Antibody variants against a pyridoxamine 5'-phosphate oxidase family protein

The target was a pyridoxamine 5'-phosphate oxidase family protein from Intrasporangiaceae: MSVKVELSELGEAMGHHDYAFLVCLGEERPHVLGVRPRLDGDRLLVDRIGSTATRLVGEHRGVTFVFPPREAGDRSLLVDGTVTDIGDGELVVTPEGAVLHRPA

The starting antibody Fv, numbered sequentially along each chain, was: VH: EVQLVQSGAEVKKPGASVKVSCKASGYTFTDYAIHWVRQAPGQGLEWIGGISPKTGTEFYRRKFQGRVTMTADTSTSTVYMELSSLRSEDTAVYYCARLVFEKSFEAYWGQGTLVTVSS VL: DVQVTQSPSSLSASVGDRVTITCRSSESLKDEDGKDLLSWYLHKPGKAPQLLIYEASNRASGVPDRFSGSGSGTDFTLTISSLQPEDFATYYCQQDTLFPSTFGQGTKVEIK

The two are predicted to dock like this:
């Protein structure tokens, strides 16, 4: 079950997590990489992304961040967004929706 | 046969712009990014950036941001690179290339376009 | 930007010699799948660059087996086991693990 997180509360929700996985569309499988996104105003920033991720989000700009829980039993934070800028090893993502998700 | 054919040599004055074309054939144009690499006289290869023809998404090396624009015309299978505010340091041979990516282990390069920037 | 530095900058060798060129990266080139996205190119004046090696150690299609690549992480080597007259060229390594993609400064191989 997922519990909606209002985007205005995204910073608070992210504060309960240490890192995320960025999930982008790969050719046959999702491409997944560990990231430490920062919230700057209403945008998520990801530093030091690789060339593979850069080129893949050029093919499809929709991405998801999966923030694992710190403790067993806590919920994951899932944030969907669209890549709006790519430059200098930095990825800029506009969040579009967020949920707290519990394992089935 | 994959081919990338570039437009001819250009001579420009400082402050002008140049637009180089790269026409692709022999493959599905929208499946692969096109990159631009240059070589100034007596210098090594320098990666500039690229474009995904599928979405028109551009990605540039920081030093070129603000001066370079890339576009793709899927109806003609042609990529364009425009470099503005030219300086003498921009004198180089400019290559377009389809580079190794994911499951594609081949590289194809255009013949190069000499751009000369002189007073 | 990731710096990739080739050594030597130039060398002179005879046909039949074993030639070794190194490429050292300022950061690890292993991607999230454990691959080193490091390529080697041969470049002759007036011609387009030619891919020799991809992913550090894989020979590109049609490339003679005298060319081999090795290394991992930050240190990479191109070896030409027996230099041929057509191998007189400038060689470049290129990393594509970290954005932006960067080339080494080149190694010019001259035939004595």
């Amino acid at each position: 079950m997922s519990v909606k997180v209002e985007l205005s509360e995204l910073g608070e929700a992210m504060g309960h997590h240490d890192y995320a996985f960025l999930v982008c569309l790969g050719e046959e499988r999702p491409h997944v990489l560990g990231v430490r996104p920062r919230l700057d105003g209403d945008r998520l920033l990801v530093d030091r992304i690789g060339s593979t991720a850069t080129r893949l989000v050029g093919e499809h700009r929709g991405v998801t961040f999966v923030f694992p829980p710190r403790e067993a039993g806590d919920r994951s934070l899932l944030v969907d967004g669209t890549v709006t800028d790519i430059g200098d090893g930095e990825l800029v993502v506009t969040p579009e929706g967020a949920v707290l998700h519990r394992p089935a | 046969e994959v081919q990338l054919v570039q437009s001819g040599a250009e001579v420009k004055k400082p402050g002008a712009s140049v637009k180089v074309s790269c026409k692709a054939s022999g493959y599905t144009f929208t499946d692969y990014a096109i990159h631009w690499v240059r070589q100034a006289p007596g210098q090594g290869l320098e990666w500039i950036g690229g474009i995904s023809p599928k979405t028109g998404t551009e990605f540039y090396r920081r030093k070129f941001q603000g001066r370079v624009t890339m576009t793709a015309d899927t109806s003609t299978s042609t990529v364009y690179m425009e470099l503005s505010s030219l300086r003498s340091e921009d004198t180089a041979v400019y290559y377009c290339a389809r580079l190794v990516f994911e499951k594609s282990f081949e590289a194809y390069w255009g013949q190069g376009t000499l751009v000369t920037v002189s007073s | 930007d990731v710096q990739v530095t080739q050594s030597p900058s130039s060398l002179s060798a005879s046909v039949g010699d074993r030639v070794t060129i190194t490429c050292r990266s300022s950061e690890s080139l292993k991607d999230e799948d454990g691959k080193d996205l490091l390529s080697w190119y041969l470049h002759k004046p007036g011609k387009a660059p030619q891919l020799l090696i991809y992913e550090a150690s894989n020979r590109a299609s049609g490339v003679p087996d005298r060319f081999s690549g090795s290394g991992s992480g930050t240190d990479f080597t191109l070896t030409i086991s027996s230099l041929q007259p057509e191998d007189f060229a400038t060689y470049y390594c290129q990393q594509d693990t970290l954005f932006p993609s960067t080339f080494g400064q080149g190694t010019k191989v001259e035939i004595k």

All structures and binding outcomes described here were predicted by computation, and none was measured.

The first variant put isoleucine in place of H:Phe59 and aspartate in place of H:Leu99 (H: and L: mark the antibody's heavy and light chains; target residues have no prefix). The phenylalanine had rested against Thr54 and Arg55 on a target helix, while the leucine only grazed Arg55. The pair ranked worse than the starting design, which remained the template. No reliable binding arrangement emerged, and neither substitution could be blamed alone.

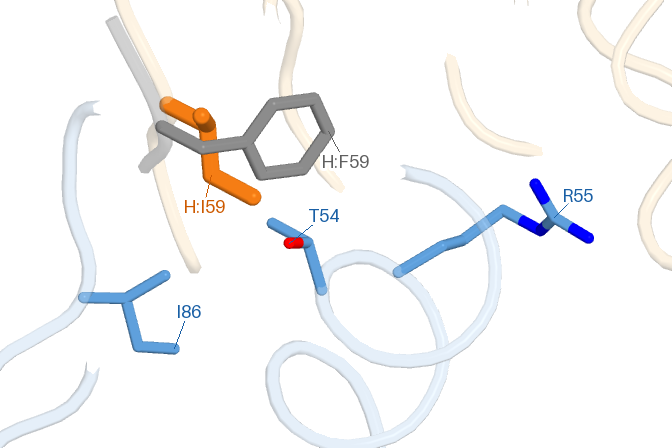
Isoleucine in place of H:Phe59 near Thr54, Arg55 and Ile86, with the old side chain gray, the new one orange and target residues blue. Throughout, dashed lines are the polar contacts of just the one model drawn; only those that persist from model to model count as bonds in the text.

Next came arginine in place of H:Ser52, a CDR-H2 residue hydrogen-bonded to Glu59. This ranked far worse, and the complex could not be modelled with confidence. Arginine might have paired with the glutamate, but it probably needed more room than the site offered.

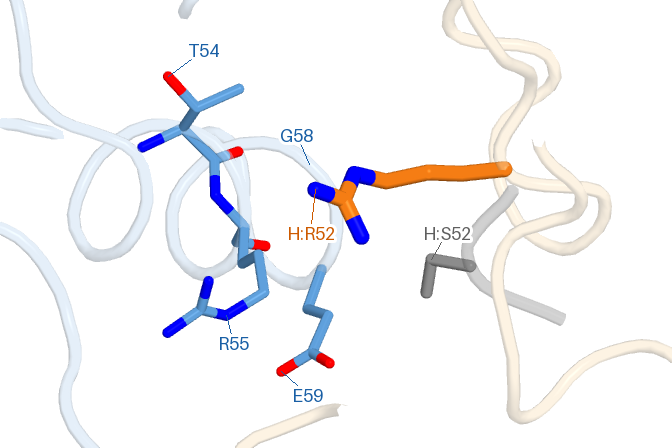
Arginine in place of H:Ser52, with Arg55, Gly58 and Glu59.

Leucine in place of H:Glu58 changed a residue with no consistent target contact. The ranking hardly moved, and the substitution was not kept. The leucine only brushed Ile86, apparently too lightly to matter.

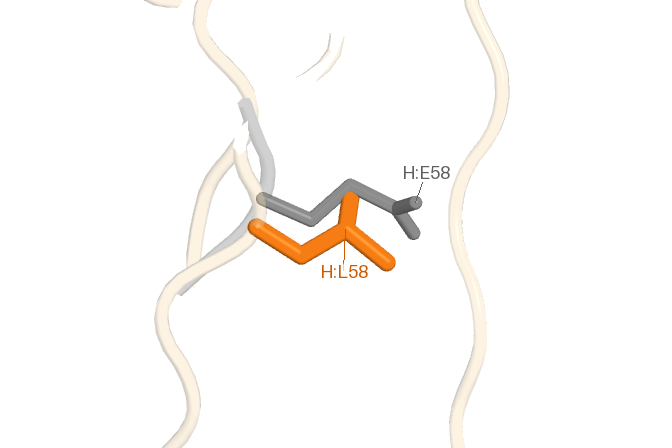
Leucine in place of H:Glu58, with no target residue close enough to draw.

In CDR-L3, isoleucine was tried in place of L:Asp96, which hydrogen-bonded to Ser51 through both backbone and side chain and formed a salt bridge with Arg55. The variant ranked far worse and had no dependable pose. This template probably relied on those polar side-chain contacts, which isoleucine cannot make.

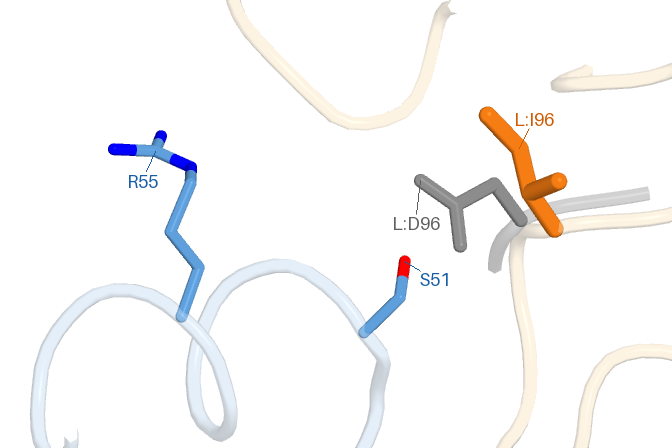
Isoleucine in place of L:Asp96, with Ser51 and Arg55.

Histidine in place of H:Lys54 was combined with tryptophan in place of H:Phe101. The lysine had scarcely reached Glu59, whereas the phenylalanine lay against Thr52, Arg55 and Leu56. Together they ranked far worse, leaving the antibody's placement uncertain. The larger ring may have crowded the helix, although its effect could not be separated from the histidine's.

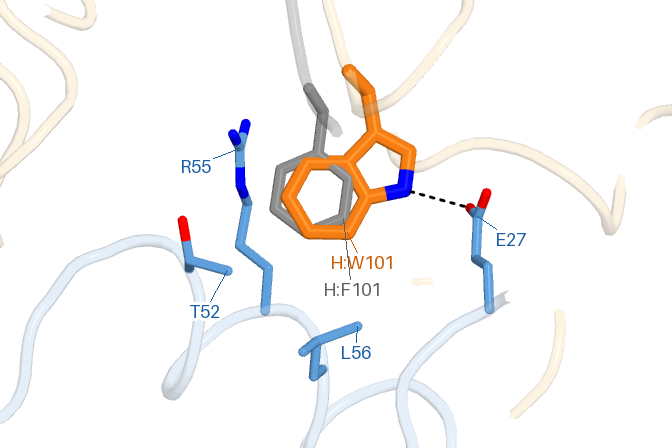
Tryptophan in place of H:Phe101, with Glu27, Thr52, Arg55 and Leu56.

Another pair put asparagine in place of H:Leu99, which lightly touched Arg55, and histidine in place of L:Glu27, which formed a salt bridge with Arg48. It ranked far worse and gave no trustworthy complex. Losing the charge pair was one plausible cause, and disturbing the base of CDR-H3 was another.

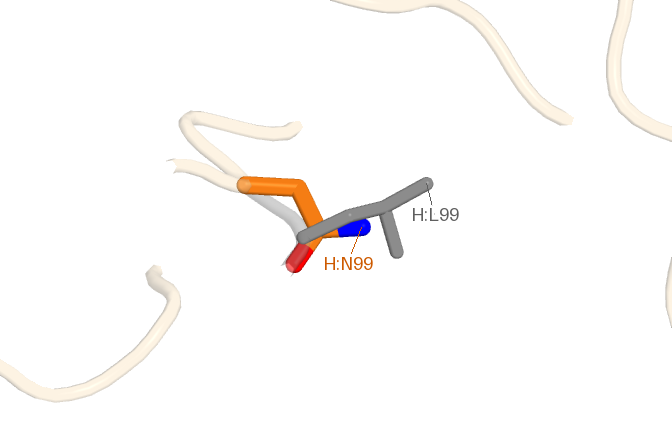
Asparagine in place of H:Leu99, with no target residue within drawing range.

Leucine then went in place of H:Thr57, which sat against Gly58 and hydrogen-bonded to its backbone and to Arg61. This ranked better and became the template. The leucine nestled among Val57, Gly58, Arg61 and Ile86, while H:Thr55 gained contact with Arg61 and H:Glu102 with Leu56. Covering this largely nonpolar patch seemed to be worth more than the threonine's hydrogen bonds.

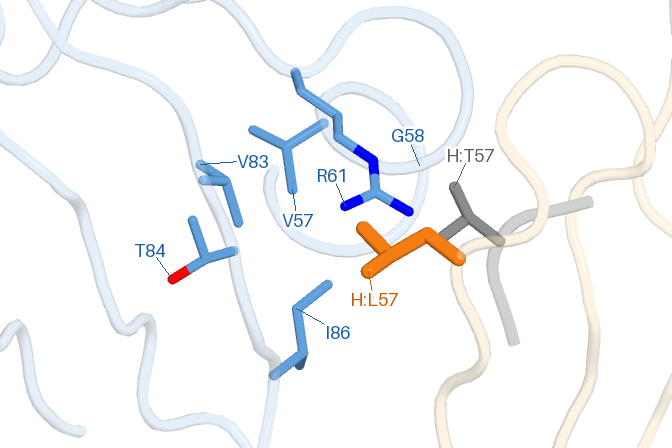
Leucine in place of H:Thr57, with Val57, Gly58, Arg61 and Ile86.

Aspartate in place of H:Leu57 exchanged that side chain, seated between Val57, Gly58, Arg61 and Ile86, for an acidic one. It ranked far worse, with no pose reliably predicted. Even with Arg61 nearby, burying a carboxylate against valine and isoleucine was probably too costly.

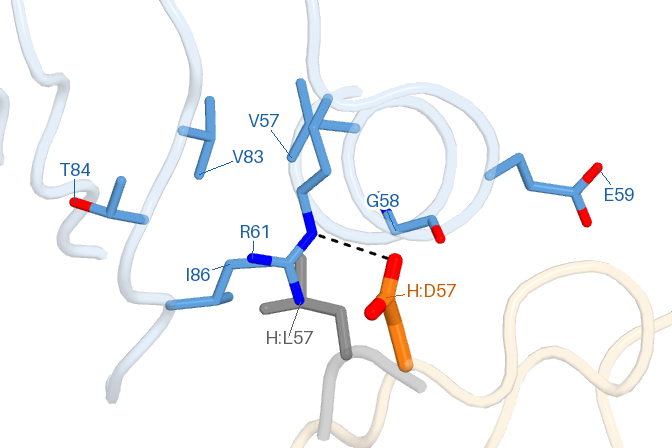
Aspartate in place of H:Leu57, with Val57, Arg61, Val83 and Ile86.

Glutamine was put in place of L:Phe99, which contacted Thr54, Asp88 and Gly89 and hydrogen-bonded to Ser51 through its backbone. The variant ranked far better and took over as the template. The antibody shifted, and the glutamine made a backbone-to-backbone hydrogen bond with Ile49 while touching and hydrogen-bonding to Thr54. H:Tyr60 paired its backbone with that of Ile86, H:Phe59 reached Ile86, and H:Leu57 traded Ile86 for Val83. H:His35 and H:Val100 let go of Arg55. Removing the ring may have helped the heavy chain settle along the target's strand.

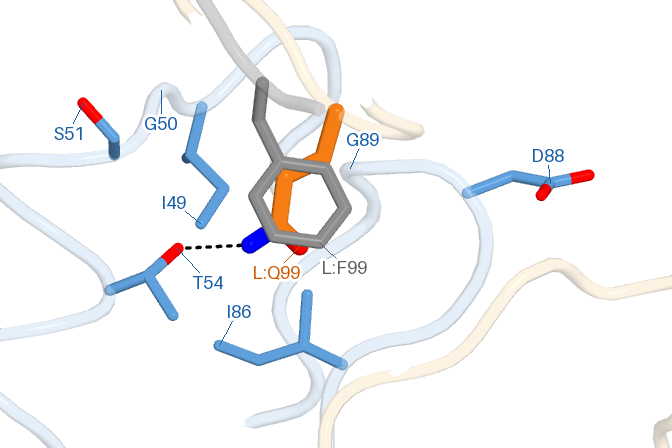
Glutamine in place of L:Phe99, with Ile49, Ser51, Thr54, Asp88 and Gly89.

Leucine in place of H:Glu58 was tried again, now that this residue's backbone was hydrogen-bonded to that of Ile86. It ranked about level with the template and was not retained. The bond persisted, as expected of a main-chain contact, though H:Ser52 lost one to the Gly58 backbone.

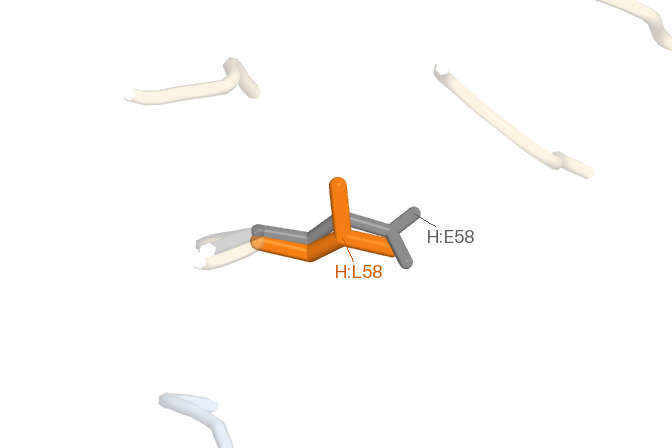
Leucine in place of H:Glu58, with no target residue near enough to show.

Serine in place of H:Leu57 shortened a side chain that now touched Val57, Gly58, Arg61, Val83 and Asp85. The result ranked far worse. Serine still met Gly58 and hydrogen-bonded to Arg61, but it missed the valines, and H:Phe59 slipped from Thr54 and Ile86 to Arg55. As with threonine and aspartate, a polar group appeared a poor exchange for nonpolar bulk.

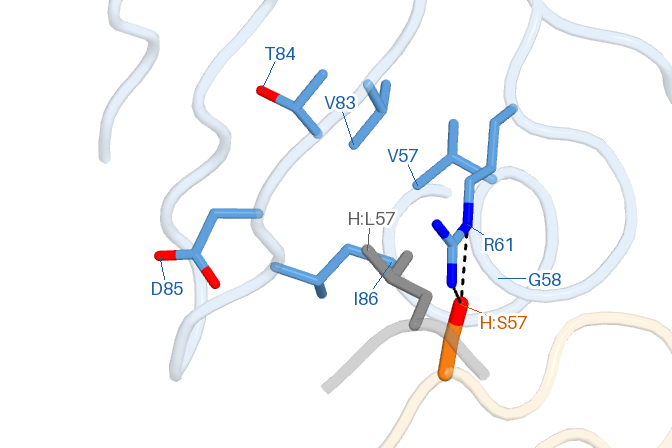
Serine in place of H:Leu57, with Val57, Gly58, Arg61, Val83 and Asp85.

In CDR-H3, histidine went in place of H:Lys103, which lay against the target's Glu27. This ranked worse. Histidine kept that contact, but the H:Glu102 salt bridge to Arg55 and the H:Tyr60 backbone bond to Ile86 were among the losses elsewhere. A flexible, positively charged lysine probably suited the acidic neighbour better than a mostly neutral ring.

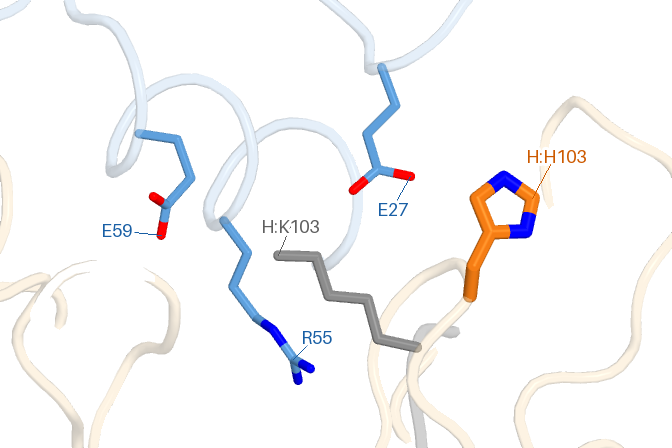
Histidine in place of H:Lys103, with the target's Glu27, Arg55 and Glu59.

Aspartate in place of H:Phe59 replaced the ring lying across Thr54 and Ile86. The variant ranked far worse. The aspartate found no lasting partner and the antibody adopted a different pose, suggesting that nonpolar packing here helped fix its orientation.

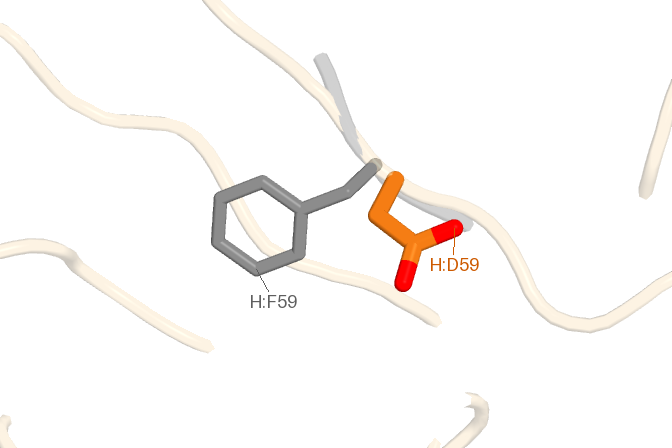
Aspartate in place of H:Phe59, with the old binder laid onto the new pose and no target residue close enough to draw.

The next variant carried leucine in place of H:Glu58 and tyrosine in place of L:Asp96. Both old residues bonded to the target through their backbones, to Ile86 and Ser51 respectively. It ranked better, and both substitutions entered the template. Those bonds survived, H:Glu102 gained contact with Thr52, and L:Gln99 lost its hydrogen bond to Thr54. Since the leucine alone had been neutral, the gain probably came from the tyrosine or the combination, though the contacts did not show how. The aspartate had no longer been bridging to Arg55, which may explain why it had become replaceable.

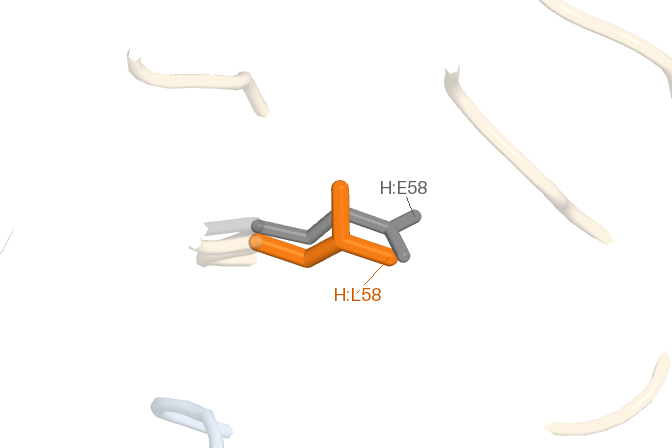
Leucine in place of H:Glu58, with no target residue in drawing range.

Glutamine was tried in place of H:Thr55, which touched Gly58, Glu59 and Arg61 and hydrogen-bonded to the Gly58 backbone and, through its own backbone, to Arg61. It ranked worse. The glutamine also reached His60 but gave up the bond to Gly58, and H:Leu57 lost Val83. The shorter threonine seemed to fit the end of the helix more precisely.

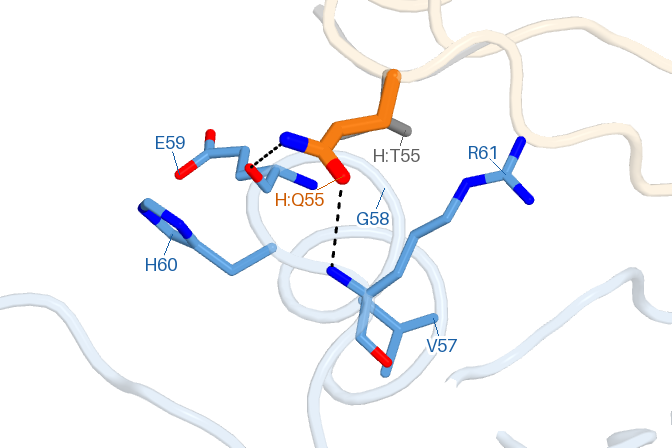
Glutamine in place of H:Thr55, with Gly58, Glu59, His60 and Arg61.

Asparagine went in place of H:Phe101, by now packed only against Arg55. Ranking better, this variant became the template. The asparagine merely skimmed Ser51 and Arg55, but neighbouring H:Glu102 gained packing and hydrogen bonds with Ser51, while L:Tyr96 lost its backbone bond there. A smaller residue probably let CDR-H3 approach the start of the helix.

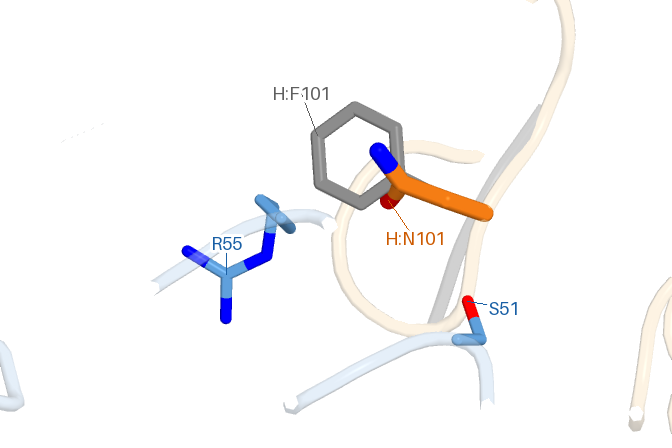
Asparagine in place of H:Phe101, with Ser51 and Arg55.

Phenylalanine in place of L:Gln99 restored the starting residue where glutamine touched Thr54 and paired with the Ile49 backbone. The reversion ranked worse. The phenylalanine kept both contacts and added Gly89, and H:Arg61 gained a salt bridge with Asp88. However, H:Phe59 lost its packing with Thr54, H:Tyr60 its packing with Ile86, and H:Glu102 its backbone bond to Ser51. Again the ring seemed to hinder the seating of the heavy chain.

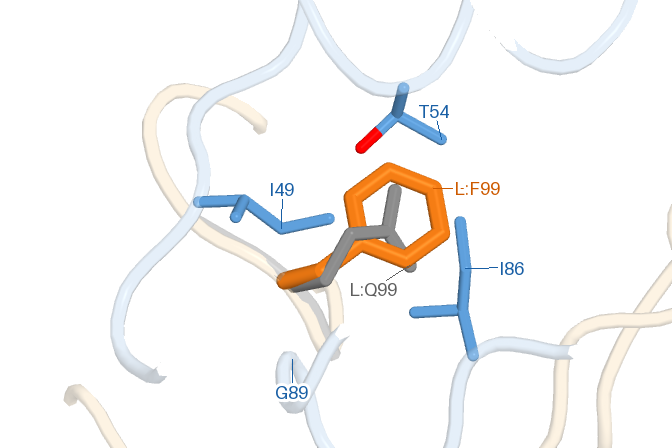
Phenylalanine in place of L:Gln99, with Ile49, Thr54, Ile86 and Gly89.

In CDR-L1, leucine was put in place of L:Glu32, which leaned on His31 and hydrogen-bonded to it. The ranking was essentially unchanged, so the template stood. Leucine made only glancing contact with His31 and Leu33, and H:Glu102 lost some contact with Ser51. The bond to His31 apparently contributed little.

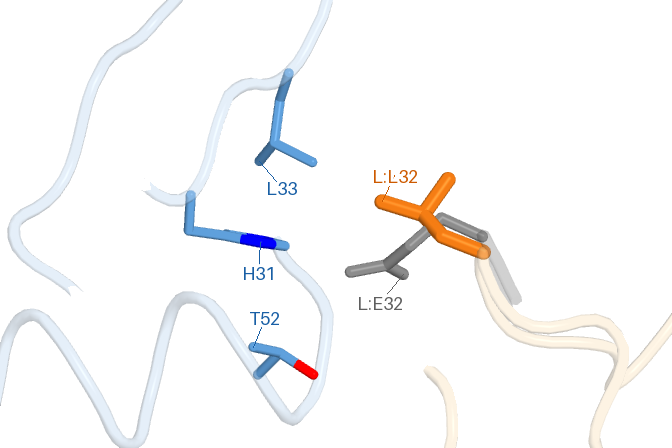
Leucine in place of L:Glu32, with His31, Leu33 and Thr52.

The best design carried H:Leu57, H:Leu58, H:Asn101, L:Tyr96 and L:Gln99. It ranked far better than the start, with a confidently predicted interface, and its sequence was: VH: EVQLVQSGAEVKKPGASVKVSCKASGYTFTDYAIHWVRQAPGQGLEWIGGISPKTGLLFYRRKFQGRVTMTADTSTSTVYMELSSLRSEDTAVYYCARLVNEKSFEAYWGQGTLVTVSS VL: DVQVTQSPSSLSASVGDRVTITCRSSESLKDEDGKDLLSWYLHKPGKAPQLLIYEASNRASGVPDRFSGSGSGTDFTLTISSLQPEDFATYYCQQYTLQPSTFGQGTKVEIK

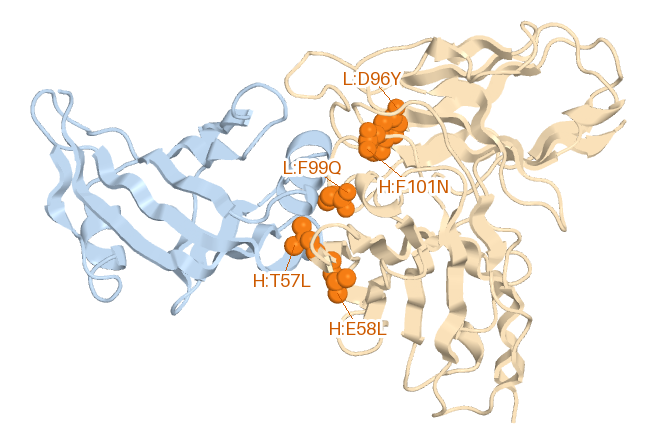
The whole final complex, with the target pale blue, the binder pale orange and side chains differing from the start as orange spheres.

Overall, the predictions favored a binder that covered the helix from Ser51 to Glu59 and lay along the strand around Ile86. They preferred nonpolar bulk at H:57 and H:59, with leucine against Val57 and Val83 and phenylalanine against Thr54 and Ile86. Backbone hydrogen bonds surrounded this core, from H:Leu58 and H:Tyr60 to Ile86, L:Gln99 to Ile49 and L:Thr97 to Ser51, and exchanging the side chain at H:58 alone mattered little. Salt bridges joined H:Glu102 to Arg55, H:Lys103 to the target's Glu27, H:Arg62 to Glu90 and L:Glu27 to Arg48.

The predictions also favored small hydroxyl side chains at H:52 and H:55, amides over phenylalanine at L:99 and H:101, and, in the shifted pose, tyrosine at L:96 alongside H:Leu58. They disfavored small polar or acidic residues in the nonpolar core, longer side chains at H:52 and H:55, histidine at H:103, and isoleucine at L:96 while the aspartate there still paired with Arg55.